# Nanobody designs against a bacterial integrase

An arginine on one of the target's helices stands out at this site, surrounded by the nanobody's aromatic side chains. The target is an integrase from a Hyphomicrobiales bacterium, possibly a single domain of it. All structures and binding effects here are computed rather than measured.

Target sequence: MTKGEAEKAIRQLCHQWRRAEGYSHTPVTDLNFSAFYDWLARNHGAKLEFKTTSDVRYNVQTWFDREFRRP

Starting nanobody: QVQLQESGGGLVQPGGSLRLSCAASGSVSINGVAGWYRQAPGKQREPVAISLRLGGTDYAEPVKGRFTISRDNAQNKVYLQMNSLKPEDTAVYYCWLFLREEEKTSWGQGTQVTVSS

Co-folded model of the target and the binder:
């Protein structure tokens, strides 16, 4: 899949993860990116198979932080 | 039906090294995201390493710089090279593979690693 397709899917999956793992009431500053990334790899691993000149994990963290408006 | 089979566990002294192997069988190749988990006695399973099909890797902080995940597509295997082992690394190690067509993860049965002085 393209990087742009992955971004759209992964940003939506952030909210699915938050609900599925019981973090709906967890402050966004306390959401654990490493927990999300592991969940994404195990449950939606195809979304991580995009080409990038940078690090895949770094891109996903950037999208995660943007989606939850984190610094 | 994909079956995963770990090997290479054992007893090792602190500072030692082990190489774990995970062989995938059946008609399906390791064409997807793969990784390793571990579970120490009395603890929850925790992630260790992730390997993407296109070459990206990720490691849990306690193992960064000491462990290396790799894959051999020709032999249909995933490896975990473990160096500078510590007693804290003692656990059952499980490999896993995300099956793209089924959109689910297959797990191995685990291999014991014991690091003891």

Numbering is sequential along each chain, without an antibody scheme. The arginine is target R42, initially surrounded by binder Y37, W96, F98 and W107, with binder T105 hydrogen-bonded to its backbone. Every substitution is in the binder and is made on the incumbent, the best design so far.

## 1. V33I, I50L and L54M

In the V33I, I50L and L54M variant, predicted binding is weaker than in the starting design. In CDR1, residue 33 trades target A41 for L48 while staying against G45. In CDR2, residue 50 loses target Y37 and only grazes A41, and residue 54 leaves target E49 to brush F50. The side chains stay hydrophobic, so shape may be the problem, though no single substitution can be blamed.

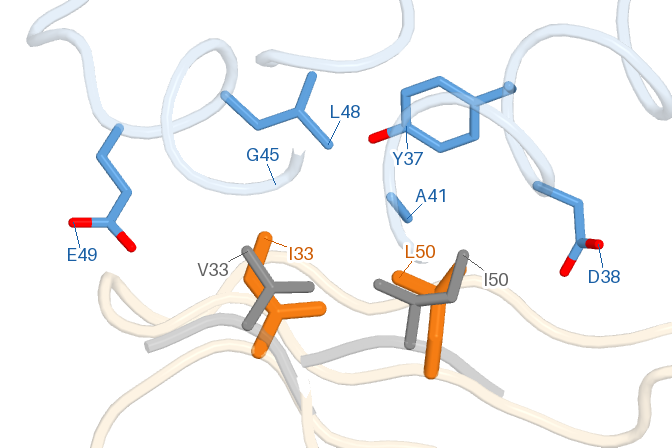
V33I and I50L near target Y37, A41, G45 and L48, with old side chains gray, new ones orange and target residues blue. Only one of the repeated predictions is pictured each time, with dashes for its possible hydrogen bonds; the text follows the consensus of the predictions, so the two can differ.

## 2. D58Q and F98L

After D58Q and F98L, predicted affinity is much lower. The complex cannot be modelled reliably. Glutamine removes the CDR2 charge that pairs with target R57, and leucine removes the CDR3 ring lying along target R42 to A46. Either loss could matter.

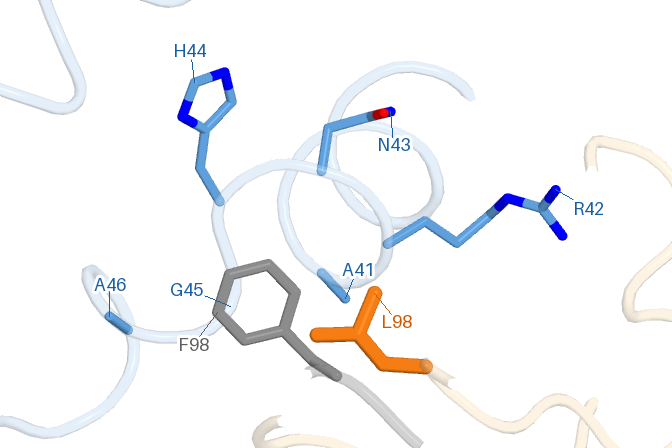
F98L beside target A41 to A46.

## 3. F98Y

F98Y is predicted to strengthen binding. Tyrosine covers the same stretch as phenylalanine, target R42 to A46, so the contacts do not explain the gain. Its hydroxyl may suit this partly polar end of the helix. This design becomes the incumbent.

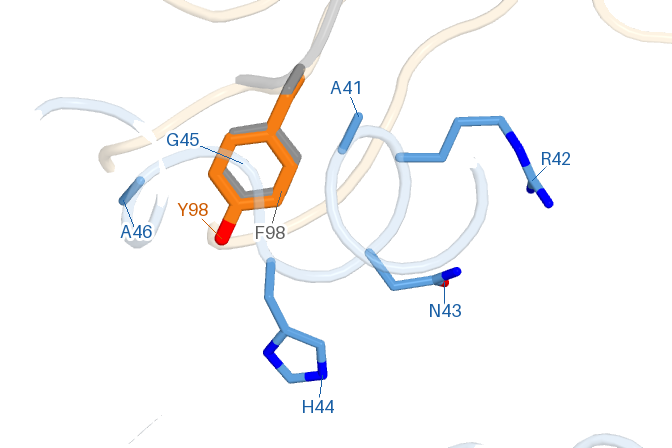
F98Y beside target A41 to A46.

## 4. I50L, E101G and K104R

Together, I50L, E101G and K104R sharply lower predicted affinity. Where isoleucine rests against target Y37 and A41, leucine only skims them. CDR3 residues 101 and 104 make no lasting contact before or after. Looser packing or a more flexible, glycine-containing loop could be responsible.

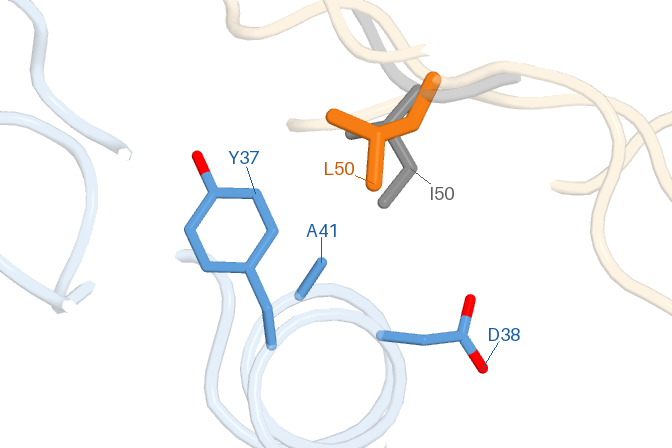
I50L near target Y37, D38 and A41.

## 5. V33N, D58E and K104R

With V33N, D58E and K104R, the modelled association is much weaker than the incumbent's. N33 replaces valine's contact with target G45 by a hydrogen bond to the A41 backbone. E58 keeps aspartate's contacts with target Y37 and R57, salt bridge included, and R104 stays clear. However, binder I50 shifts from target Y37 to D38, and binder L52 loses target L48 and V56. The lost CDR2 packing may outweigh the new bond.

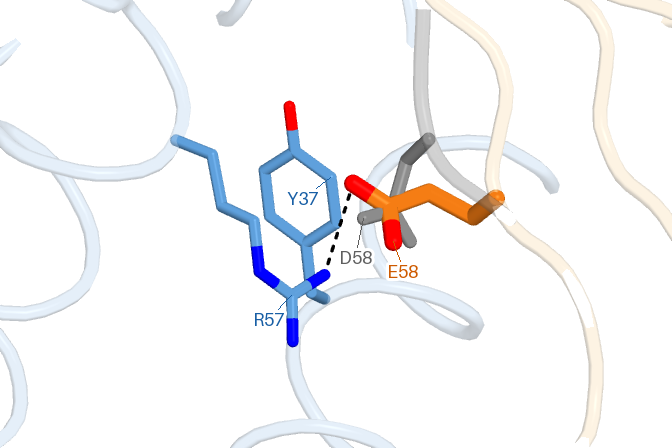
D58E beside target Y37 and R57.

## 6. I50T

After I50T, expected affinity is far lower. No dependable binding geometry emerges. Threonine is branched like isoleucine but smaller and polar, and probably covers the target's Y37 ring and A41 methyl poorly.

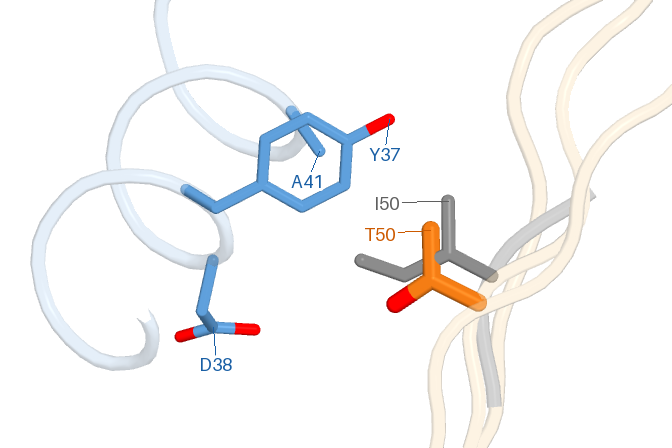
I50T near target Y37, D38 and A41.

## 7. D58E

D58E alone is predicted to weaken binding greatly. The nanobody's placement becomes uncertain. Glutamate keeps the charge that pairs with target R57 but adds a methylene, which suggests that reach matters in this background.

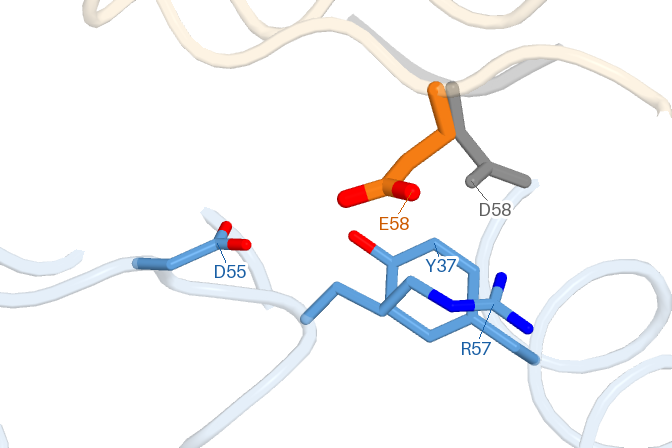
D58E near target Y37, D55 and R57.

## 8. G32R and V33N

The CDR1 pair G32R and V33N raises predicted affinity. G32 grazes target E49, whereas R32 finds no steady partner. N33 again gives up target G45 to hydrogen-bond with the A41 backbone.

Elsewhere, binder Y98 gains a hydrogen bond to the target G45 backbone and loses A46, while binder E103 forms a salt bridge with target K47. Binder I50 picks up target D38, and binder L52 loses target V56. The added polar bonds plausibly explain the gain, though neither substitution is isolated. This design becomes the incumbent.

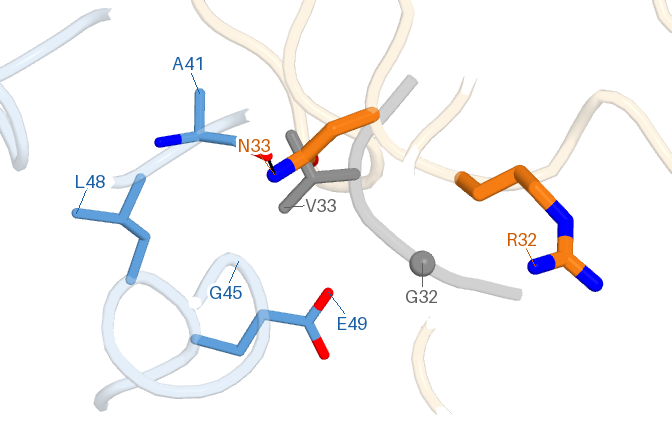
V33N and G32R near target A41, G45, L48 and E49.

## 9. N33I, Y98F and K104R

In the N33I, Y98F and K104R variant, predicted binding is far weaker than the incumbent's. I33 meets target G45 and L48, and F98 regains A46, but neither side chain can supply its predecessor's hydrogen bond to the target backbone. Residue 104 remains marginal near target R42. Binder L52 recovers target V56, while binder L54 loses E49. Nonpolar contact appears to be a poor exchange for those hydrogen bonds.

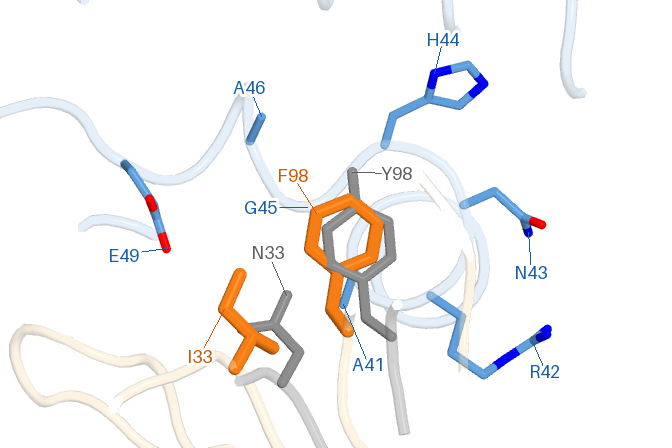
Y98F and N33I near target A41 to A46 and E49.

## 10. Y98W

After Y98W, computed affinity is lower. Tryptophan still lies along target R42 to G45 but lacks the hydrogen bond to G45. Binder E103 loses its salt bridge to target K47, and binder T105 its packing against R42, so the larger ring may displace CDR3.

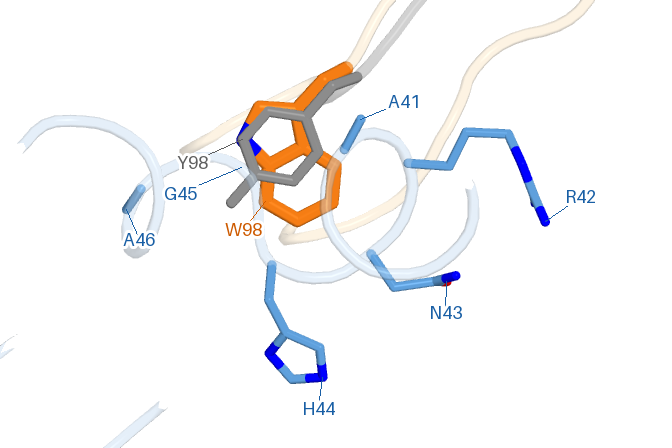
Y98W beside target A41 to A46.

## 11. L54Y

L54Y is expected to weaken binding substantially. Tyrosine contacts target E49, as leucine does, while binder T105 loses its packing against target R42. The bulkier CDR2 residue might tilt the nanobody, but the contacts hardly account for so large a drop.

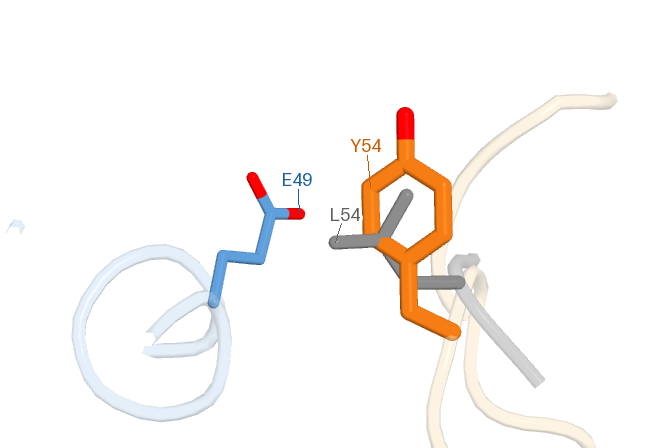
L54Y beside target E49.

## 12. T105R

T105R, in CDR3, cuts predicted affinity steeply. The prediction offers no trustworthy complex. Threonine nestles against target R42 and hydrogen-bonds to its backbone. Arginine removes that short hydroxyl group and brings a long, positive side chain next to another, probably an unfavorable pairing.

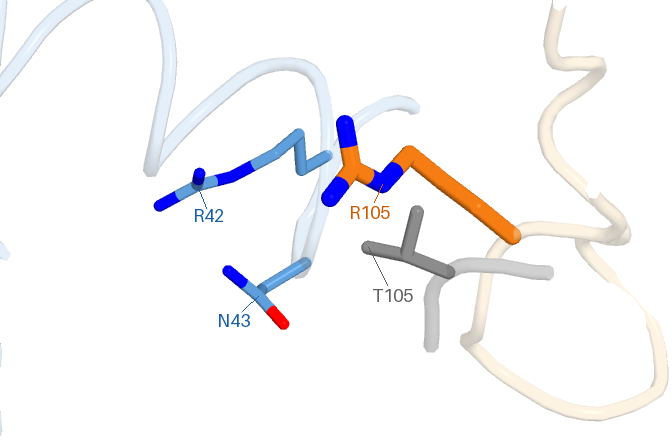
T105R near target R42 and N43.

## 13. I50L, D58E and K104R

With I50L, D58E and K104R, predicted binding is stronger than the incumbent's. Residue 50 moves from target D38 to Y37 while keeping A41. E58 retains the salt bridge to target R57 and also reaches Y37. R104, like the lysine, only brushes target R42 and N43.

Renewed packing around the target's Y37 ring may explain the gain. Each substitution appears in an earlier design that loses ground, so their value seems to depend on one another or on the altered CDR1. This design becomes the incumbent.

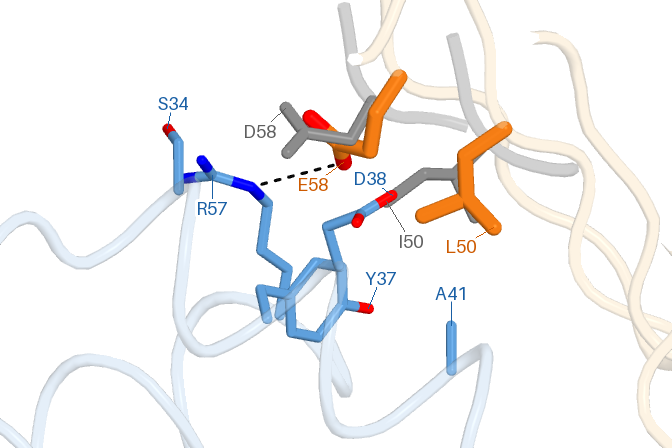
D58E and I50L near target Y37, D38, A41 and R57.

## 14. E103P

After E103P, modelled affinity is lower. Proline makes no persistent contact, and the salt bridge to target K47 disappears. Binder Y98 also loses its hydrogen bond to target G45, and binder T105 its packing against R42. Proline's constrained backbone may reshape CDR3, compounding the loss of charge.

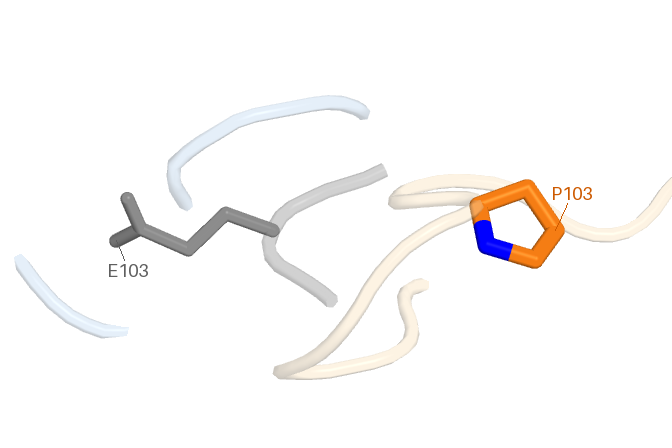
E103P, with the old binder laid onto the new pose and no target residue close enough to draw.

## 15. L54N and E103Q

L54N and E103Q are predicted to weaken binding considerably. Residue 54 leaves target E49 and only skims L48 and V56. Neutral Q103 gives up the salt bridge to target K47 and brushes N43 and H44. Both lost contacts may contribute.

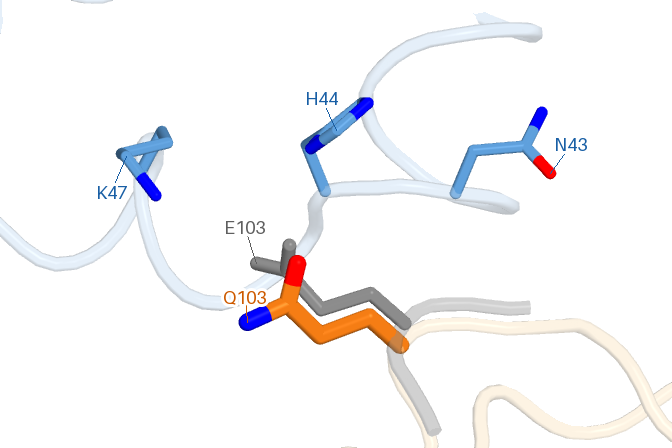
E103Q near target N43, H44 and K47.

## 16. L52D

L52D, in CDR2, greatly lowers predicted affinity. No reliable arrangement of the complex is found. Leucine only lightly touches target Y37, A41 and L48, but these are largely nonpolar neighbors, among which a carboxylate would probably be costly to bury.

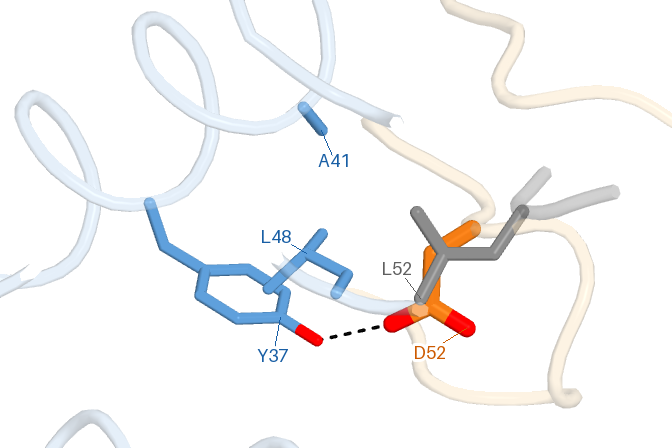
L52D near target Y37, A41 and L48.

## What the predictions favor

Design 13 is the best overall, carrying G32R, V33N, I50L, D58E, F98Y and K104R. It is predicted to bind far better than the starting nanobody, and its interface is modelled with confidence.

Final nanobody: QVQLQESGGGLVQPGGSLRLSCAASGSVSINRNAGWYRQAPGKQREPVALSLRLGGTEYAEPVKGRFTISRDNAQNKVYLQMNSLKPEDTAVYYCWLYLREEERTSWGQGTQVTVSS

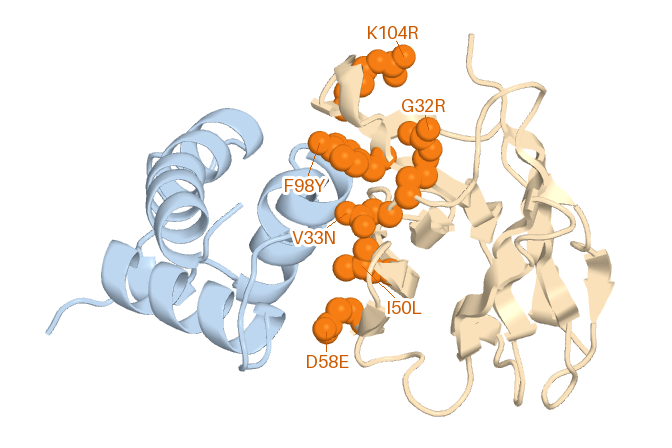
The final complex, with the target pale blue, the binder pale orange and side chains that differ from the start as orange spheres.

Around target R42, the predictions favor a small hydroxyl side chain, binder T105, within an aromatic surround. Binder Y37, W96 and W107 supply much of that surround, with Y37 hydrogen-bonding to target D38 and R42, though none of them is varied here.

The target backbone at A41 and G45 appears to want hydrogen-bond partners, supplied by binder N33 and Y98. At position 98, tyrosine outperforms both phenylalanine and tryptophan.

The target's Y37 and A41 patch suits an aliphatic residue at binder position 50, with leucines retained at 52 and 54. Charges are complementary at the edges: binder E58 meets target R57, binder E103 meets target K47, and the unvaried binder R53 and R100 meet target E49.

The predictions argue against threonine at 50, aspartate at 52, tyrosine at 54, arginine at 105 and proline at 103. Even conservative choices, such as isoleucine or leucine at 50 and aspartate or glutamate at 58, are best judged together with the rest of the design.